Substitutions in a minibinder against a bacterial thioredoxin-like protein

Target, a bacterial thioredoxin-like fold domain-containing protein: MIIKILGAGCDKCDKSYDNAVKAAADLGIEVEIEKVEDLITMMKYGIMTTPGIVVDEKVVMVGRVPKVEEFKSMIRA

Starting binder, 94 residues: NNNKLDEKRVRELFELLEIQYEMVEMLERKIRAGEDVEVLEEKASMLGRQQNVLEKLIKKVPKKKQKELRKFLARVKKKFERVKALLEEYKANQ

In silico complex, binder last:
Amino acid sequence: MIIKILGAGCDKCDKSYDNAVKAAADLGIEVEIEKVEDLITMMKYGIMTTPGIVVDEKVVMVGRVPKVEEFKSMIRA
Amino acid sequence: NNNKLDEKRVRELFELLEIQYEMVEMLERKIRAGEDVEVLEEKASMLGRQQNVLEKLIKKVPKKKQKELRKFLARVKKKFERVKALLEEYKANQ
Repeated sequence: MIIKILGAGCDKCDKSYDNAVKAAADLGIEVEIEKVEDLITMMKYGIMTTPGIVVDEKVVMVGRVPKVEEFKSMIRA
Repeated sequence: NNNKLDEKRVRELFELLEIQYEMVEMLERKIRAGEDVEVLEEKASMLGRQQNVLEKLIKKVPKKKQKELRKFLARVKKKFERVKALLEEYKANQ
């Protein structure tokens, strides 16, 4: 499983990354978590607002910071 | 080798321009649906930034292959200008 946090160096993007790391740690599940700042990659996913949350190539949330529990739901899905 | 790579880059740029045009149309629909102004402005800003990156990528393609890409980008930008004008009208009526 790969989780991509799409956004250009913003506090919301950093918080989203931290929440994803914590969610994976809490579940004891190994998840690859990447920050992506590339605008062309965002365009390929159709993302107009950040952070963009992509799980295994599917956009699951845009424009707000997911809570740790929301990331746990994404990982378990 | 270089010609195959250039043809692939040109096809990818046309695909990105198609996506960008569709995203501009989506912004138009979001404005008409009454989405929040701050969210709409963020979307418009992102689309503008993405178009600037596309323009830079088009300039890296050999000049003889740029004509149709630049025409498509001009169509995207023209549509985007109309949608930005719609956004300003929407903001004025809030």

The site is a largely hydrophobic stretch of the target: helical Leu39, Ile40, Met42, Met43 and Lys44, then a loop from Gly46 to Thr50. The binder meets it with helices 1 and 2. All structures and binding effects here, however plausible, are computed rather than measured. Each trial is compared with the reference, the best design so far.

Trial 1 puts valine in place of Ile19, on helix 1, and predicted affinity goes down. Both side chains touch the target's Met43, but valine is one carbon smaller and probably covers it less well. Ile19 stays.

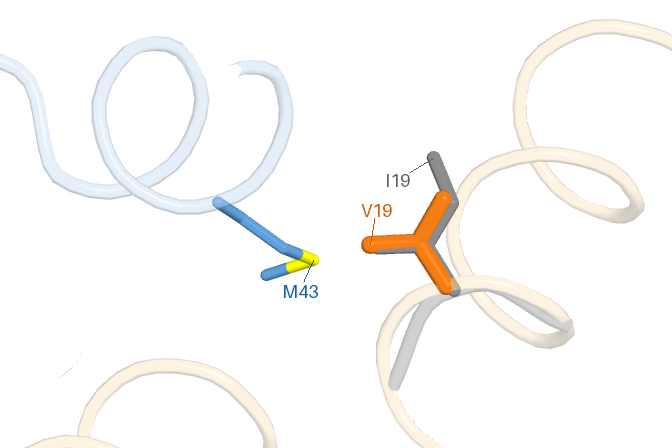
Valine in place of Ile19 beside the target's Met43, with the old side chain gray, the new one orange and target residues blue. Throughout, dashed lines are the polar contacts of just the one model drawn; a bond that most other predictions lack is treated as absent in the text.

Trial 2 puts aspartate in place of Leu16 and leucine in place of Met23, both on helix 1, making the modelled binder stickier. Leu16 lies against the target's Ile40, Met43 and Lys44; aspartate gives up Ile40 but forms a salt bridge with Lys44. Leu23 keeps the target's Met43 and Gly46 and loses Met48. Charge pairing may help, though neither substitution is tested alone. This becomes the reference.

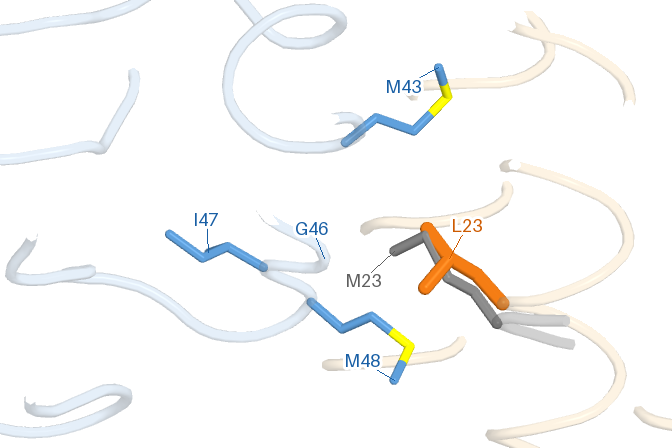
Leucine in place of Met23, with the target's Met43, Gly46, Ile47 and Met48.

Trial 3 puts phenylalanine in place of Asp16 and isoleucine in place of Leu54, on helix 2, severely compromising predicted affinity. No reliable bound arrangement emerges. Phenylalanine cannot pair with the target's Lys44, and isoleucine branches closer to the backbone where Leu54 meets the target's Ile40. Either could be responsible.

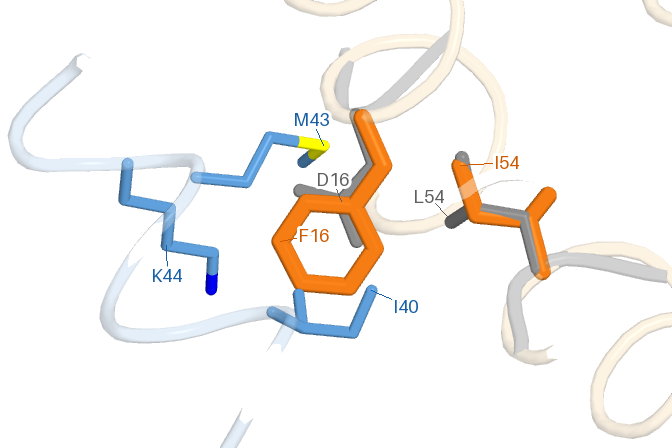
Phenylalanine in place of Asp16 and isoleucine in place of Leu54, overlaid on the earlier pose with the target's Ile40, Met43 and Lys44.

Trial 4 puts glutamine in place of Gly48 and tyrosine in place of Gln50, both on helix 2, and the variant is expected to outbind the reference. Gln50 touches the target's Leu39 and Met43; tyrosine also reaches Met42 and Ile47 and hydrogen-bonds to the Ile47 backbone. A ring with a polar tip seems suited to this spot. The binder's position 48 makes no lasting contact either way, but glutamine may steady the helix, so the credit cannot be assigned. Both carry forward, and Leu23 now touches the target's Met48 instead of Met43.

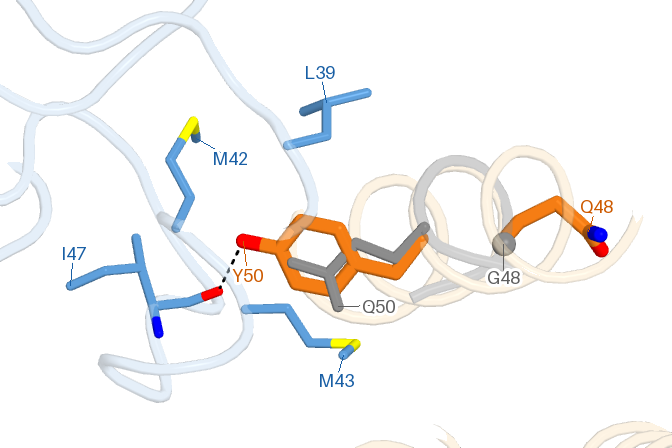
Tyrosine in place of Gln50 and glutamine in place of Gly48, with the target's Leu39, Met42, Met43 and Ile47.

Trial 5 puts leucine in place of Lys43, on helix 2, and the computed change in binding is a large decrease. Lysine rests against the target's Met48 and Thr49, whereas the variant finds no dependable placement. A long, flexible chain with a charged end may fit this loop better than a branched hydrophobe.

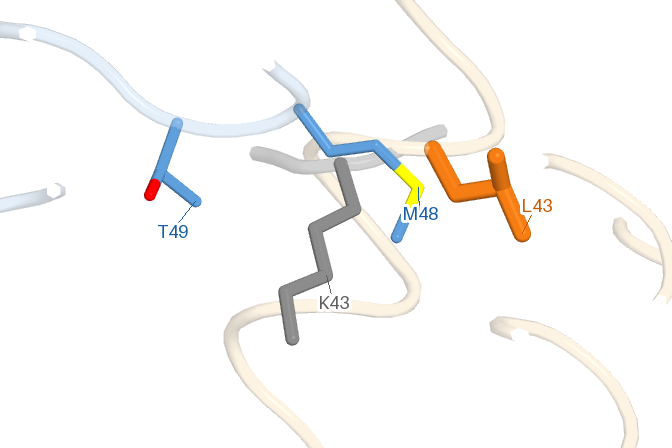
Leucine in place of Lys43, overlaid on the earlier pose with the target's Met48 and Thr49.

Trial 6 puts methionine in place of both Leu23 and Glu42, and the binder is predicted to engage far less tightly. In the reference, Leu23 meets the target's Gly46 and Met48, and Glu42, on helix 2, meets Thr49. The variant's docking is uncertain. Since the starting design accommodates Met23, losing the glutamate is the likelier cause.

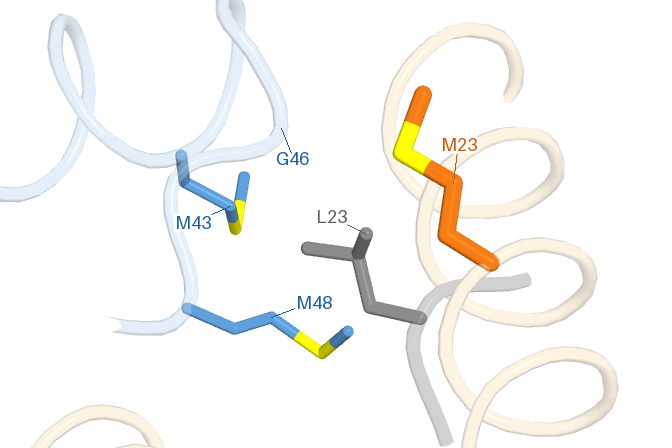
Methionine in place of Leu23, overlaid on the earlier pose with the target's Met43, Gly46 and Met48.

Trial 7 puts methionine in place of Leu47 and isoleucine in place of Leu57, both on helix 2, and predicted affinity goes sharply down. They retain their respective target partners, Met48 and Ile40. Elsewhere, Ile19 loses the target's Met43, Lys30 loses Met48 and Leu54 loses Ile40, suggesting that modest shape changes disturb the wider fit.

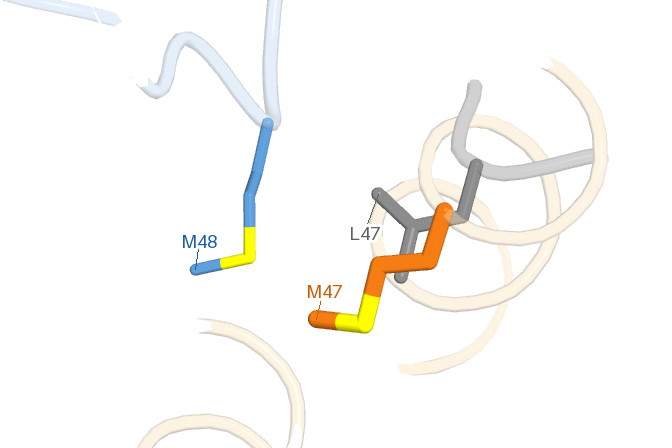
Methionine in place of Leu47, beside the target's Met48.

Trial 8 puts tyrosine in place of Leu47, rendering the modelled binder much less sticky. Leucine's contact with the target's Met48 gives way to an unresolved interface. The ring may be too bulky for this space.

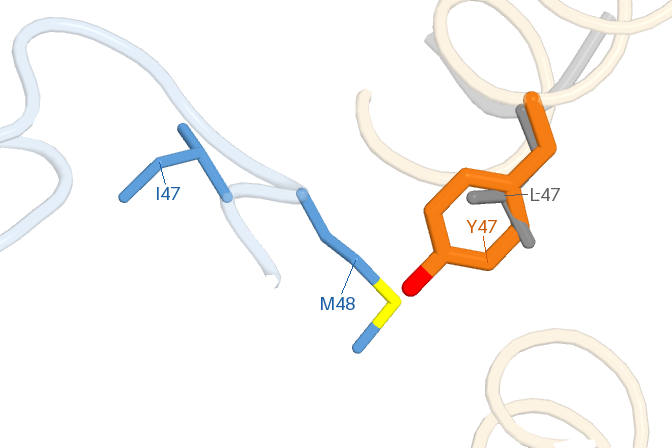
Tyrosine in place of Leu47, overlaid on the earlier pose with the target's Ile47 and Met48.

Trial 9 puts isoleucine in place of Glu42, greatly weakening predicted affinity. No convincing complex forms. Glutamate lies against the target's Thr49 and, in the starting design, hydrogen-bonds to the Thr50 backbone. Isoleucine's side chain cannot make that bond, so this loop probably favors a polar partner.

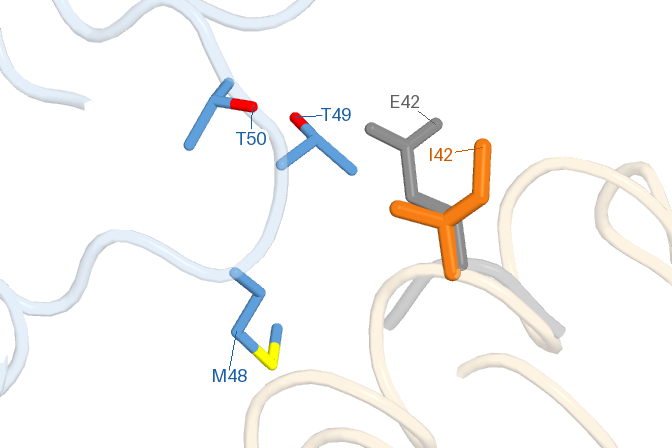
Isoleucine in place of Glu42, overlaid on the earlier pose with the target's Met48, Thr49 and Thr50.

Trial 10 puts methionine in place of Leu23 and tyrosine in place of Leu47, and binding is expected to fall far short of the reference. Both leucines flank the target's Met48, and the variant has no settled position. Tyr47 alone does as much, so little is learned about Met23.

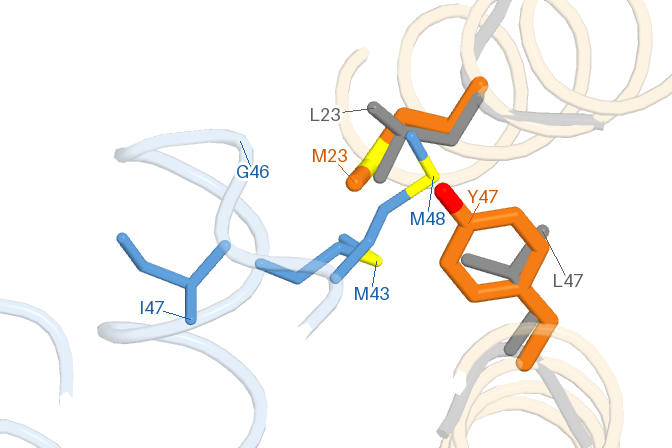
Methionine in place of Leu23 and tyrosine in place of Leu47, overlaid on the earlier pose with the target's Met43, Gly46, Ile47 and Met48.

Trial 11 puts tryptophan in place of Val53, on helix 2, and computed binding decreases steeply. Valine sits against the target's Leu39 and Ile40. The much larger indole yields no trustworthy docking, perhaps because it holds the helices apart.

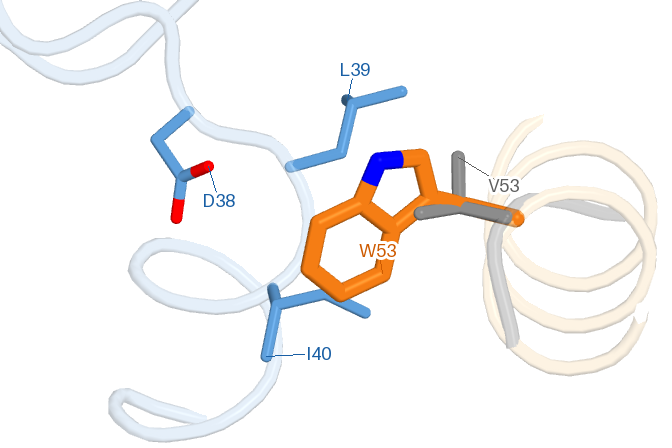
Tryptophan in place of Val53, overlaid on the earlier pose with the target's Asp38, Leu39 and Ile40.

Trial 12 puts tryptophan in place of Asp16 and leucine in place of Tyr50, and predicted engagement is far looser. The binding geometry is unclear. The pair removes both the charge facing the target's Lys44 and the side chain bonding to its Ile47 backbone, and their effects cannot be separated.

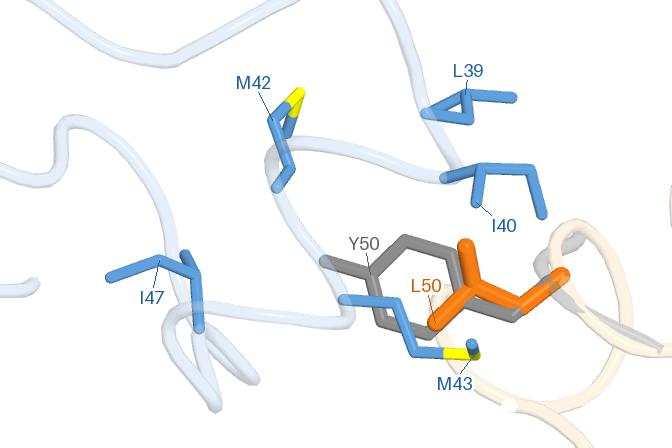
Leucine in place of Tyr50, overlaid on the earlier pose with the target's Leu39, Ile40, Met42, Met43 and Ile47.

Trial 13 puts asparagine in place of Lys30, on helix 1, and predicted affinity goes up. Lysine leans on the target's Met48, while the shorter, neutral asparagine only grazes it. The contacts do not explain the gain. This is the new reference.

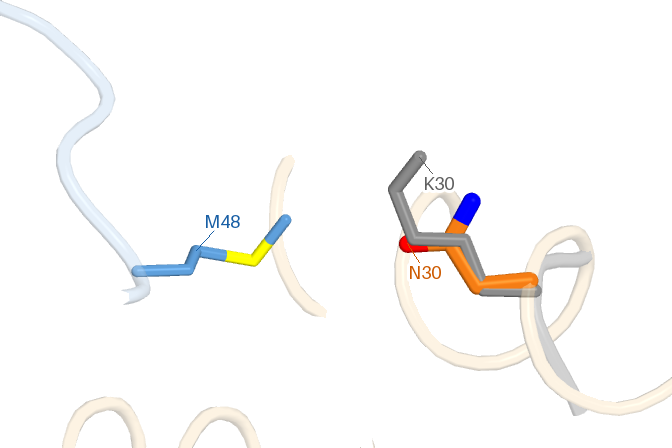
Asparagine in place of Lys30, near the target's Met48.

Trial 14 puts methionine in place of Tyr50, leaving the modelled binder far less sticky, with no firm placement. Tyrosine spans the target's Leu39, Met42, Met43 and Ile47. Methionine lacks both its ring and the hydrogen-bond donor that tyrosine and the original glutamine share, suggesting that hydrophobicity alone is insufficient.

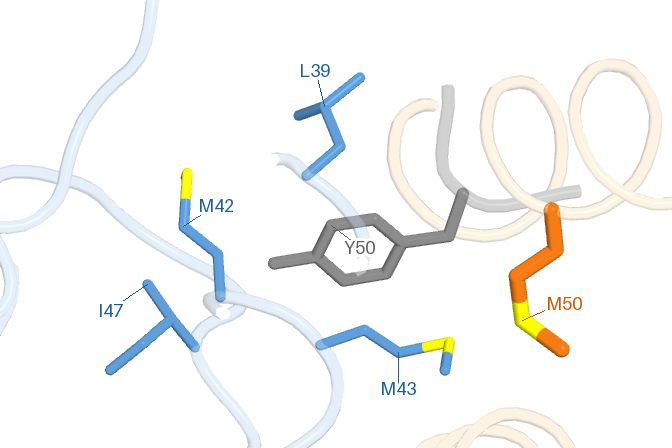
Methionine in place of Tyr50, overlaid on the earlier pose with the target's Leu39, Met42, Met43 and Ile47.

Trial 15 puts tyrosine in place of Glu42 and isoleucine in place of Tyr50, badly compromising predicted affinity. The reference uses these side chains to hydrogen-bond to the target's backbone at Thr50 and Ile47, respectively. Without them no credible complex appears, consistent with the single substitutions at both positions.

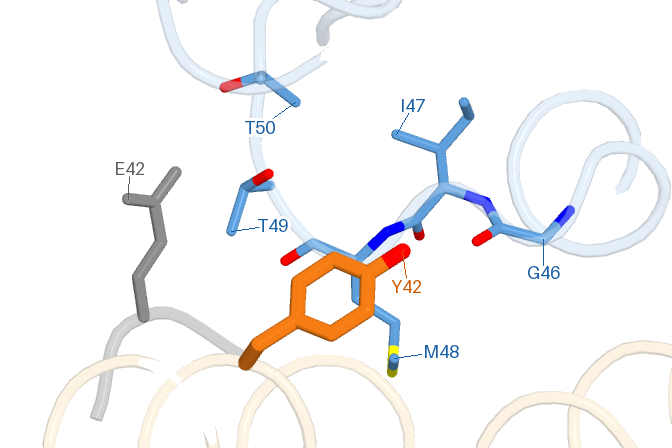
Tyrosine in place of Glu42, overlaid on the earlier pose with the target's loop from Gly46 to Thr50.

Trial 16 puts isoleucine in place of Val53, and binding is expected to roughly equal the reference. Both touch the target's Leu39 and Ile40, so an extra carbon apparently fits without benefit. Val53 stays.

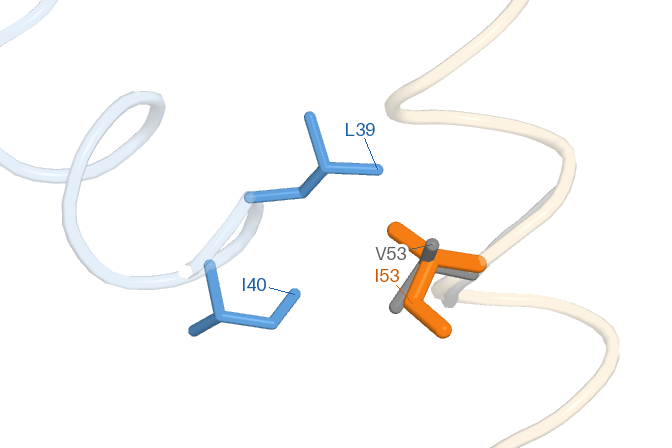
Isoleucine in place of Val53, with the target's Leu39 and Ile40.

Trial 17 puts phenylalanine in place of Met46 and serine in place of Arg49, both on helix 2, and computed binding decreases. The ring keeps methionine's contacts with the target's Met42 and Met48 and adds Thr49 and Thr50. Serine scarcely reaches the target's Leu39, which arginine lies against. That loss may outweigh the additions, or the ring itself may fit poorly.

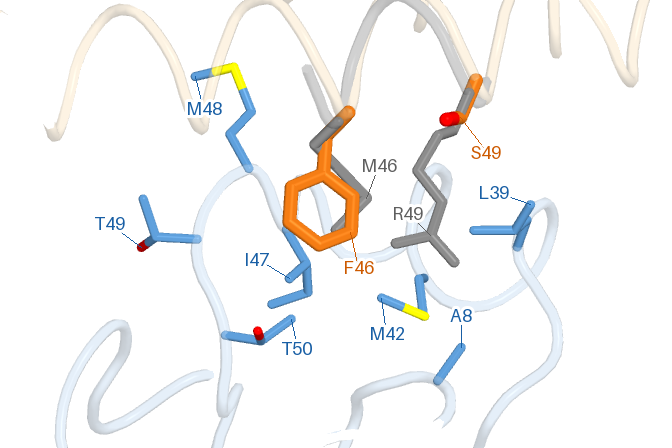
Phenylalanine in place of Met46 and serine in place of Arg49, with target residues including Leu39, Met42, Met48, Thr49 and Thr50.

Trial 18 puts tyrosine in place of Leu47 and isoleucine in place of Arg49, and the binder is predicted to hold much less tightly. The original residues meet the target's Met48 and Leu39, respectively; the variant cannot be placed with confidence. Tyr47 could account for this, leaving Ile49's effect unknown.

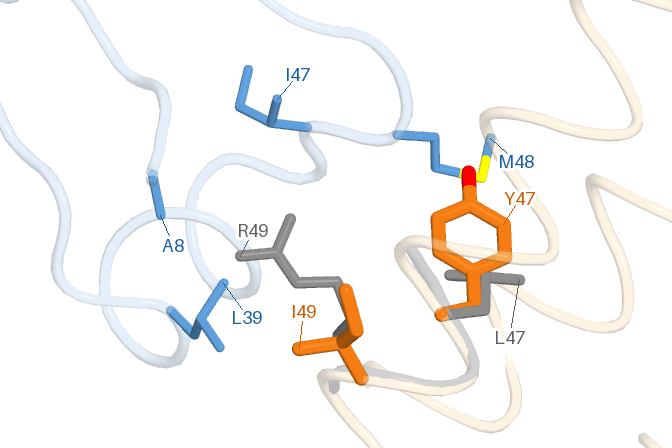
Isoleucine in place of Arg49 and tyrosine in place of Leu47, overlaid on the earlier pose with the target's Ala8, Leu39, Ile47 and Met48.

The best design is that of trial 13, carrying Asp16, Leu23, Asn30, Gln48 and Tyr50. It has a confidently modelled interface and is predicted to bind far better than the start.

Final binder: NNNKLDEKRVRELFEDLEIQYELVEMLERNIRAGEDVEVLEEKASMLQRYQNVLEKLIKKVPKKKQKELRKFLARVKKKFERVKALLEEYKANQ

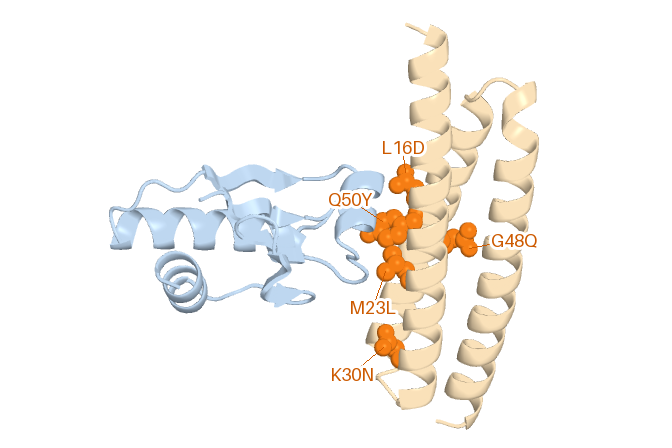
The final complex, with the target pale blue, the binder pale orange and side chains that differ from the start as orange spheres.

Against this target, the predictions favor close-fitting hydrophobic side chains combined with hydrogen bonds to the loop backbone. The binder's Tyr50 is central, covering the target's Leu39, Met42 and Met43 while bonding to Ile47, and its Glu42 bonds to the target's Thr50. Around the target's Met48, they favor the binder's Leu23, Met26, Met46 and Leu47, with the long chain of Lys43. Along the target's helix, they favor Ile19, Arg49, Leu54, Leu57 and valine or isoleucine at 53, though several of these residues are never varied alone.

At the binder's edges, Asn30 is preferred to lysine, and Asp16 belongs to an improving pair, although its salt bridge is absent from the final model. The predictions argue against purely hydrophobic replacements for Glu42, Lys43 or Tyr50, against large rings at binder positions 47 and 53, and against shortening Ile19.